The target is the bacterial nitrogen regulatory protein P-II.

Target sequence: MIKIEAIVRTSRFEAVKDALTQIGIQGITVSEVKGCGKQKGAVEHYRGSEYEIILHPKVKIEIVTVKDNMDKIIAAIEYGARTGEIGDGKIFVSEIIEAVQVRTGQRGVGVL

Starting nanobody, numbered sequentially along its chain: QVQLVESGGGSVQAGGSLRLSCAASGSVRSFTLMGWFRQAPGKEREGVAALIVEDGITYYADSVKGRFTVSLDNAKNTVYLQMNSLKPEDTALYYCAALRVYEDSRGRLQSRWYWGQGTQVTVSA

This is the structural model for those sequences.
Amino acid sequence: MIKIEAIVRTSRFEAVKDALTQIGIQGITVSEVKGCGKQKGAVEHYRGSEYEIILHPKVKIEIVTVKDNMDKIIAAIEYGARTGEIGDGKIFVSEIIEAVQVRTGQRGVGVL
Amino acid sequence: QVQLVESGGGSVQAGGSLRLSCAASGSVRSFTLMGWFRQAPGKEREGVAALIVEDGITYYADSVKGRFTVSLDNAKNTVYLQMNSLKPEDTALYYCAALRVYEDSRGRLQSRWYWGQGTQVTVSA
């Protein structure tokens, strides 16, 4: 089992969601987050300062799935999110050692 | 060294049709995804239509659903975009793109994009 976490531009979320839906991925968790990285932050003239780190709104998408789905999910996310510019986001893949269905207590890939 | 070569762009009146072709210099079976992006003046590049090479599953941007069809001819190593009922909003530079997702020799996950040079599509009102 793997967890795929994608942080993408807010403006690209609908394209990513649509791509994931079309390849049959429907169990996603979405959260609004703020982040900064190598993308240049917008300069704010609040109190005349340009030294503050400015966090940009982003969307985080989380998917827990079988490893066999990894390549096509990554392809769908990259296709939906890519502009070619700095700030397109990042995808993280991690191992999940266990999944538990809270309602039943059942464990493993079958609860996904 | 994969090369992608687009053809089929041009000018058409609204309501017309065009078919784009993209020939790959090598086997398309090595790709995870093939498809089409477009970029209109002053806008970000966006995905238009794509397919997952292994299982043939396709996807489309909402703005083109029902009007555009992506398809792949494995024997010719060519991906196509059939564009029907074209609108002025479809005017853009269209790029063929392919994505390969693989593990490198150190076991690390890699994504590699390949791009064509683009073909212009212009739709007159």

All structures and binding changes described here are computed predictions, not laboratory measurements.

## Step 1: D55S

What happens when D55S replaces an aspartate in the binder's CDR2 with serine? The mutation is predicted to diminish binding. D55 forms a salt bridge with target K72, which a neutral serine cannot do. That loss is a plausible cause, although the variant cannot be placed reliably on the target. The starting design remains the reference, the design on which each new mutation is made and against which it is judged.

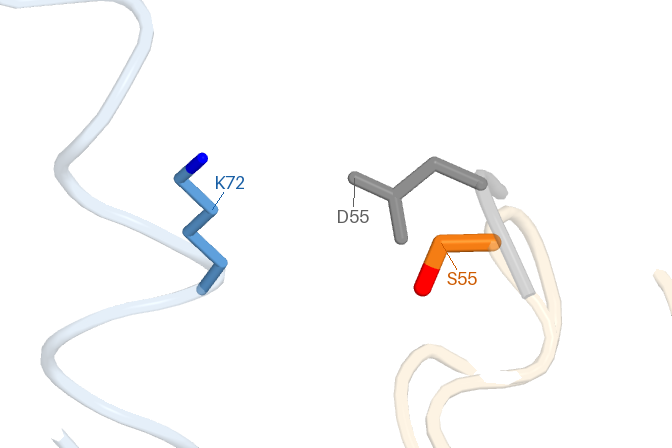
D55S beside target K72, with the old side chain in gray, the new one in orange and the target residue in blue. Each close-up shows one of several predicted models, with close polar atoms joined by dashes; the text goes by what most predictions agree on, which may be fewer bonds.

## Step 2: S111W

How does a bulky ring in CDR3, introduced by S111W, affect the design? The variant comes out behind in the prediction and is set aside. The small S111 hydrogen-bonds to target E78. With tryptophan the binding arrangement is uncertain, so we can only infer that losing the hydroxyl or fitting in a rigid ring is costly.

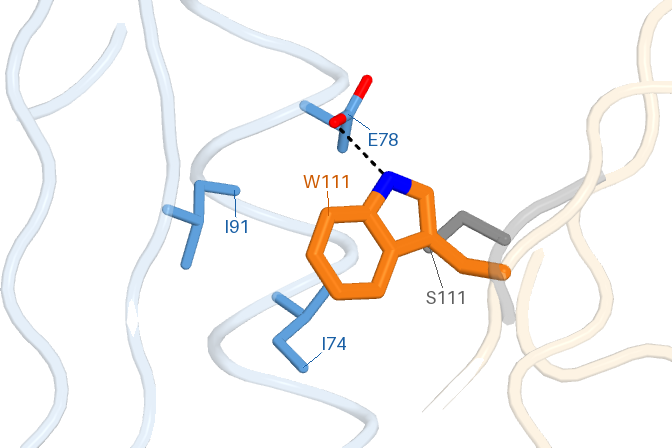
S111W with target I74, E78 and I91.

## Step 3: I52V and W113Y

What follows from two conservative mutations together, I52V in CDR2 and W113Y in CDR3? Predicted binding diminishes, and the reference stands. Binder I52 rests against target I23 and K72, while binder W113 hydrogen-bonds to target E78 and lies against E78, Y79 and R82. Both replacements are smaller and may cover these surfaces less well. Their contacts are unresolved, however, and neither can be blamed individually.

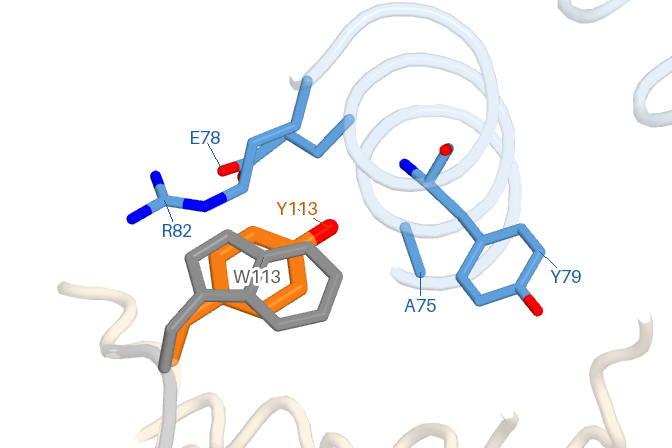
W113Y laid onto the earlier design's pose, with target A75, E78, Y79 and R82.

## Step 4: W113M

What if the tryptophan alone changes, through W113M? This too comes out behind in the prediction, so W113 stays. The variant has no dependable modelled position on the target. Methionine is hydrophobic, but it lacks both the ring NH that can donate a hydrogen bond to target E78 and the flat face that meets Y79 and R82. Hydrophobicity alone is probably not enough here.

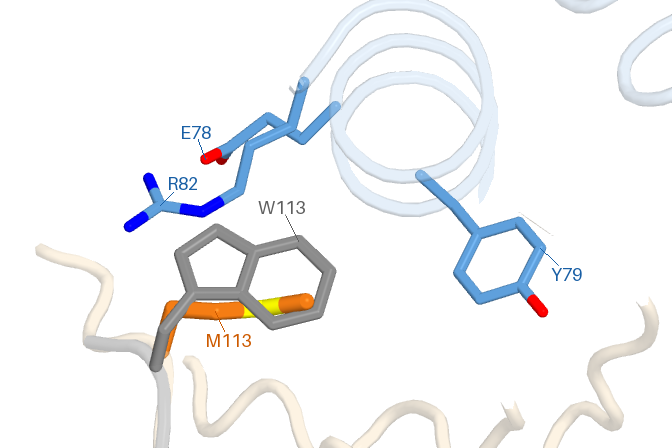
W113M laid onto the earlier design's pose, with target E78, Y79 and R82.

## Step 5: V101I and E103R

How does the CDR3 pair V101I and E103R fare? It is predicted to boost binding, and both mutations enter the reference. Binder V101 touches only target D71, whereas isoleucine, one carbon larger, also reaches I74 and A75. Binder E103 has no consistent partner, and R103 lies near target K67, a like charge. The added nonpolar contact looks the likelier source of the gain, but neither mutation is tested alone.

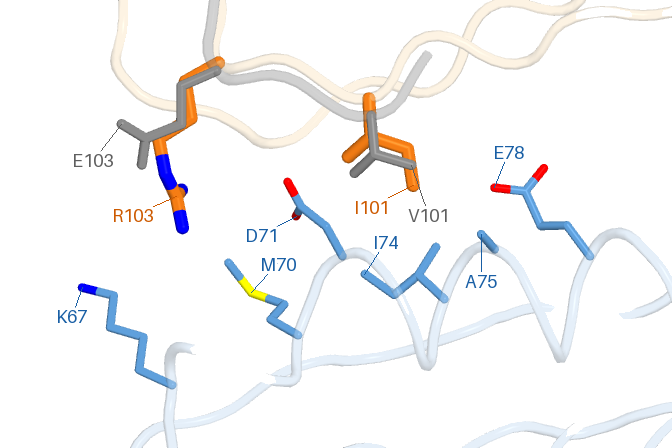
V101I and E103R with target K67, M70, D71, I74, A75 and E78.

## Step 6: L99H

What does L99H, a polar ring in place of a CDR3 leucine, do? The design falls far behind in the prediction and is dropped. L99 sits against target A75 and E78. Histidine's contacts cannot be read with confidence, but its polarity and flat shape may be a poor match for the alanine methyl group and the hydrocarbon part of the glutamate.

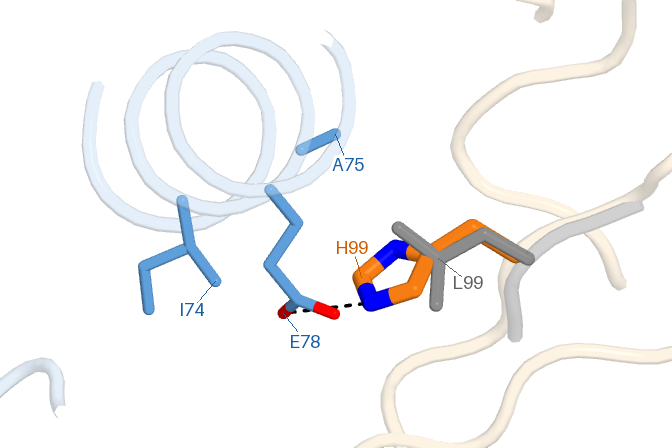
L99H with target I74, A75 and E78.

## Step 7: T58A

Where does trimming a CDR2 threonine with T58A leave the design? It comes out ahead in the prediction and becomes the reference. Threonine and alanine alike only graze target Q22, so the contacts do not explain the gain.

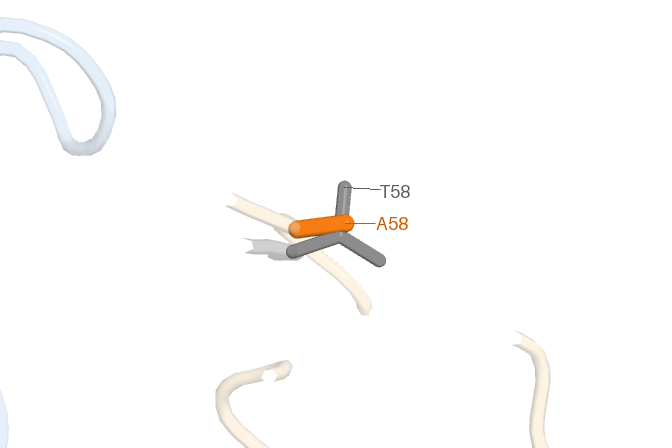
T58A, with no target residue close enough to be drawn.

## Step 8: Y59V

What is the effect of Y59V, which removes the aromatic ring next door? It is predicted to boost binding greatly, and V59 is carried forward. In the reference, Y59 contacts target A19, Q22, I23, A76 and Y79. Valine keeps A19, Q22 and Y79, while binder I52 picks up contact with target I23, as it had in the starting design. A compact side chain may let CDR2 settle better against the helices, even though it touches fewer residues itself.

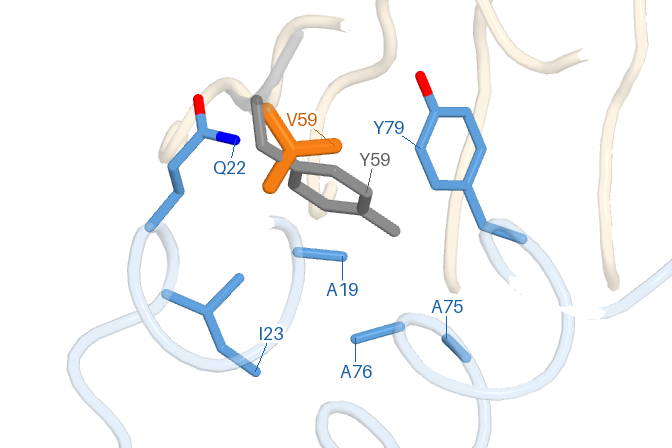
Y59V with target A19, Q22, I23, A75, A76 and Y79.

## Step 9: L33F

How does the design respond to L33F, a larger hydrophobic residue in CDR1? Predicted binding diminishes sharply, so leucine is retained. Both side chains lie against target A75 and Y79, but the variant loses the backbone hydrogen bond between binder A49 and target Y79. The ring may be too large for this spot, shifting the tyrosine relative to the binder's framework.

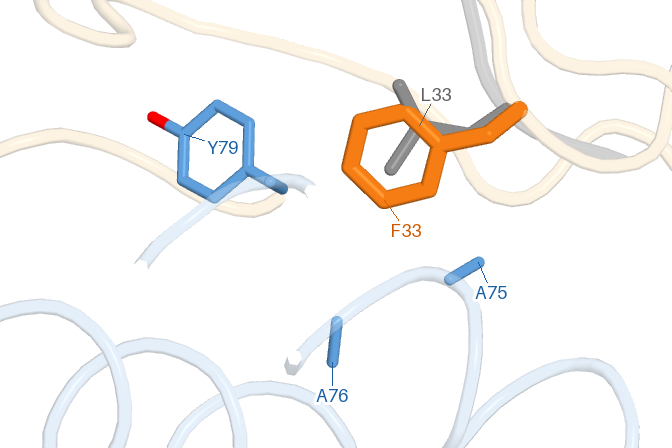
L33F with target A75, A76 and Y79.

## Step 10: I52N

What happens when I52N puts an amide of similar size in place of the CDR2 isoleucine? The variant comes out far behind in the prediction and is discarded. I52 nestles against target I23 and K72, while asparagine merely brushes K72. Further away, binder L33 loses target Y79, and binder E44 and R45 lose their salt bridge and backbone hydrogen bond to target R12. This suggests that nonpolar contact at position 52 helps seat the whole binder.

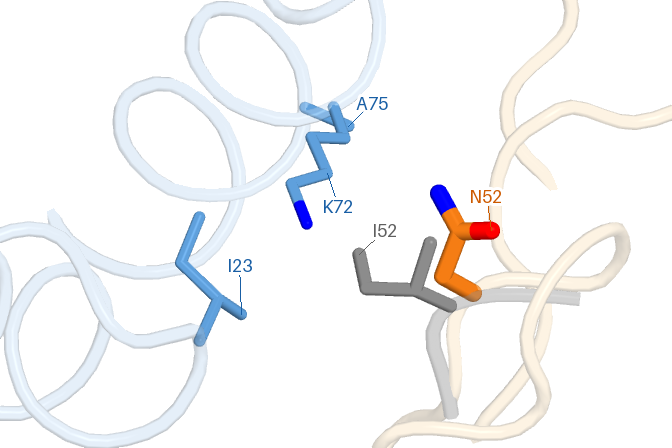
I52N with target I23, K72 and A75.

## Step 11: L109N

And what does asparagine do in CDR3, as L109N? Predicted binding is about the same, and the reference keeps leucine. L109 leans on target M70, and asparagine makes only a glancing contact there. This hydrophobic contact therefore seems to contribute little, unlike those of binder I52.

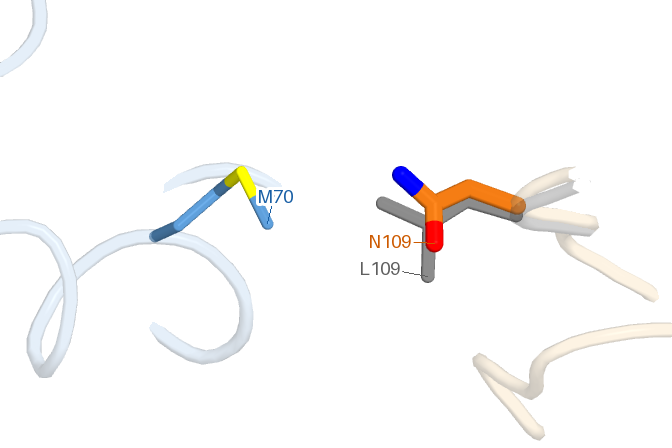
L109N with target M70.

## Step 12: T32M and I57Y

What comes of enlarging two side chains, with T32M in CDR1 and I57Y in CDR2? Together they are predicted to diminish binding greatly, and neither is kept. M32 adds target K72 to threonine's contact with D71, and Y57 meets target I23 as isoleucine does. Elsewhere, binder I52, I101 and L109 lose their respective contacts with target I23, I74 and M70. The extra bulk may prop the surfaces apart, though either mutation or both could be responsible.

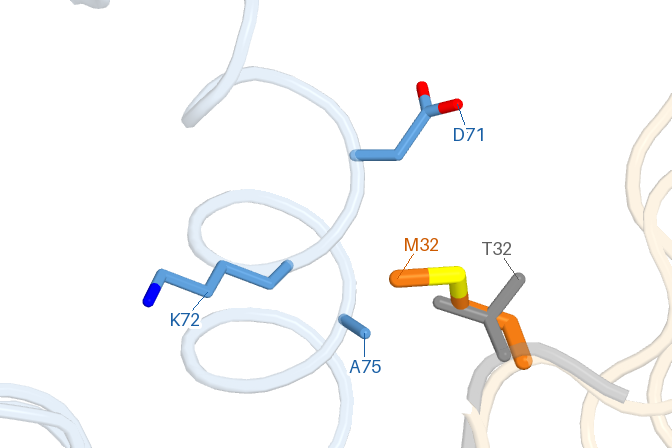
T32M with target D71, K72 and A75.

## Step 13: S111R

How does a positive charge in CDR3, from S111R, compare? It comes out roughly level in the prediction, so serine stays. Arginine lies along target E78 and replaces serine's hydrogen bond with a salt bridge. Binder R103 also gains a salt bridge to target D71, but binder L99 loses contact with E78, and these changes may cancel. Since a long, flexible residue is tolerated, size alone is unlikely to explain the S111W result.

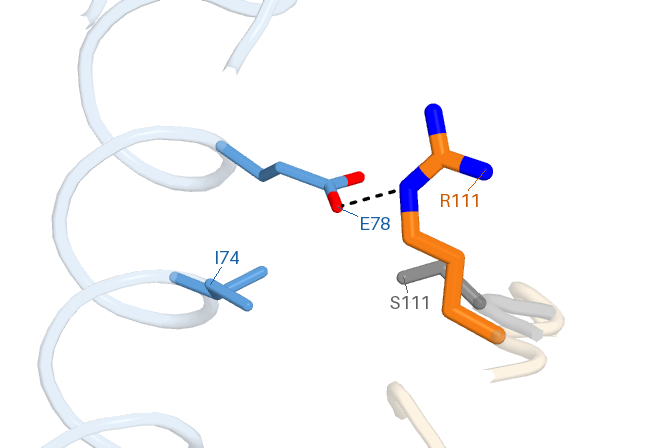
S111R with target I74 and E78.

## Step 14: L33D

What does an acidic residue in CDR1, from L33D, bring? The prediction puts it far behind the reference, which is unchanged. No trustworthy arrangement of the complex emerges. Leucine covers target A75 and Y79, and a carboxylate there would probably have to shed water without a compensating charge. Taken with L33F, this suggests that both size and nonpolar character matter.

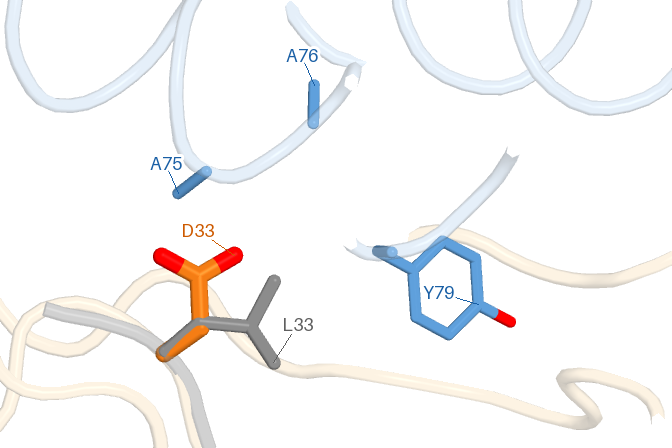
L33D laid onto the earlier design's pose, with target A75, A76 and Y79.

## Step 15: D55E

What if D55E lengthens the acidic side chain in CDR2? Predicted binding hardly moves, and aspartate is retained. Glutamate preserves the salt bridge with target K72 and also rests against that lysine, while binder L109 loses touch with target M70. Alongside D55S, this implies that the charge matters more than the exact length.

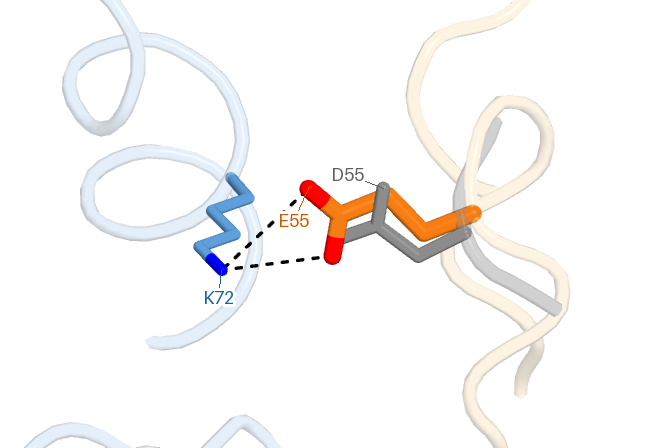
D55E with target K72.

## Step 16: W113E

How does W113E, an acid in place of the CDR3 tryptophan, turn out? It is predicted to diminish binding by a wide margin and is not adopted. Glutamate keeps contact with target R82 and forms a salt bridge to it. However, it gives up the hydrogen bond and packing with target E78 and puts a like charge beside it, while binder W115 loses R82. The new ion pair apparently cannot repay those costs.

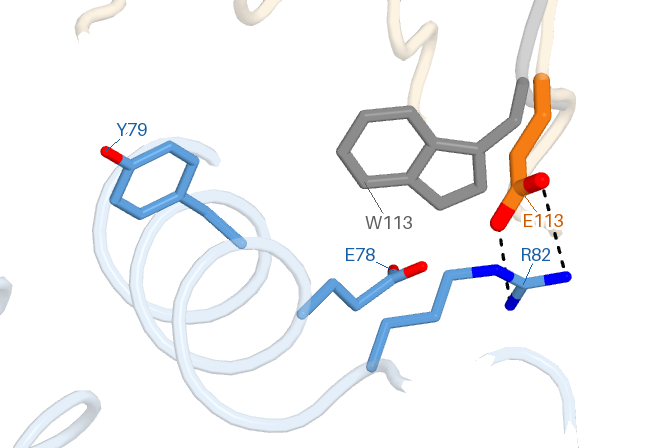
W113E with target E78, Y79 and R82.

## What the target favors

The best design carries T58A, Y59V, V101I and E103R, and comes out far ahead of the start in the prediction, with a confidently modelled interface.

Final sequence: QVQLVESGGGSVQAGGSLRLSCAASGSVRSFTLMGWFRQAPGKEREGVAALIVEDGIAVYADSVKGRFTVSLDNAKNTVYLQMNSLKPEDTALYYCAALRIYRDSRGRLQSRWYWGQGTQVTVSA

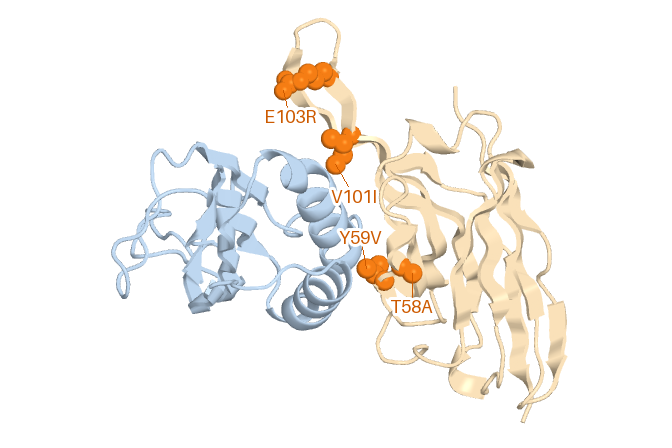
The whole final complex, with the target in pale blue, the binder in pale orange and the side chains that differ from the start as orange spheres.

The predictions favor a closely fitted, largely nonpolar surface against the target's helical residues from M70 to Y79 and the neighboring A19, Q22 and I23. Target Y79 is central: binder L33, F37, A50 and V59 surround it, and V48 and A49 make backbone hydrogen bonds to it. The favored binder side chains along this surface are aliphatic, with leucine at 33 and 99, isoleucine at 52 and a compact valine at 59. Isoleucine at 101 fits the pattern, though it is tested only together with R103. Alanine at 58 is favored for reasons the contacts do not reveal.

For the target's charged residues, the predictions favor an acid at binder position 55 to pair with K72, and tryptophan at 113 to span E78 and R82. Binder position 111 accepts serine or arginine as a partner for target E78, and 109 tolerates leucine or asparagine.

The predictions argue against polar or charged replacements at binder positions 33, 52 and 99, large rings at 33, 59 and 111, enlarging 32 and 57 together, and giving up either the charge at 55 or the tryptophan at 113.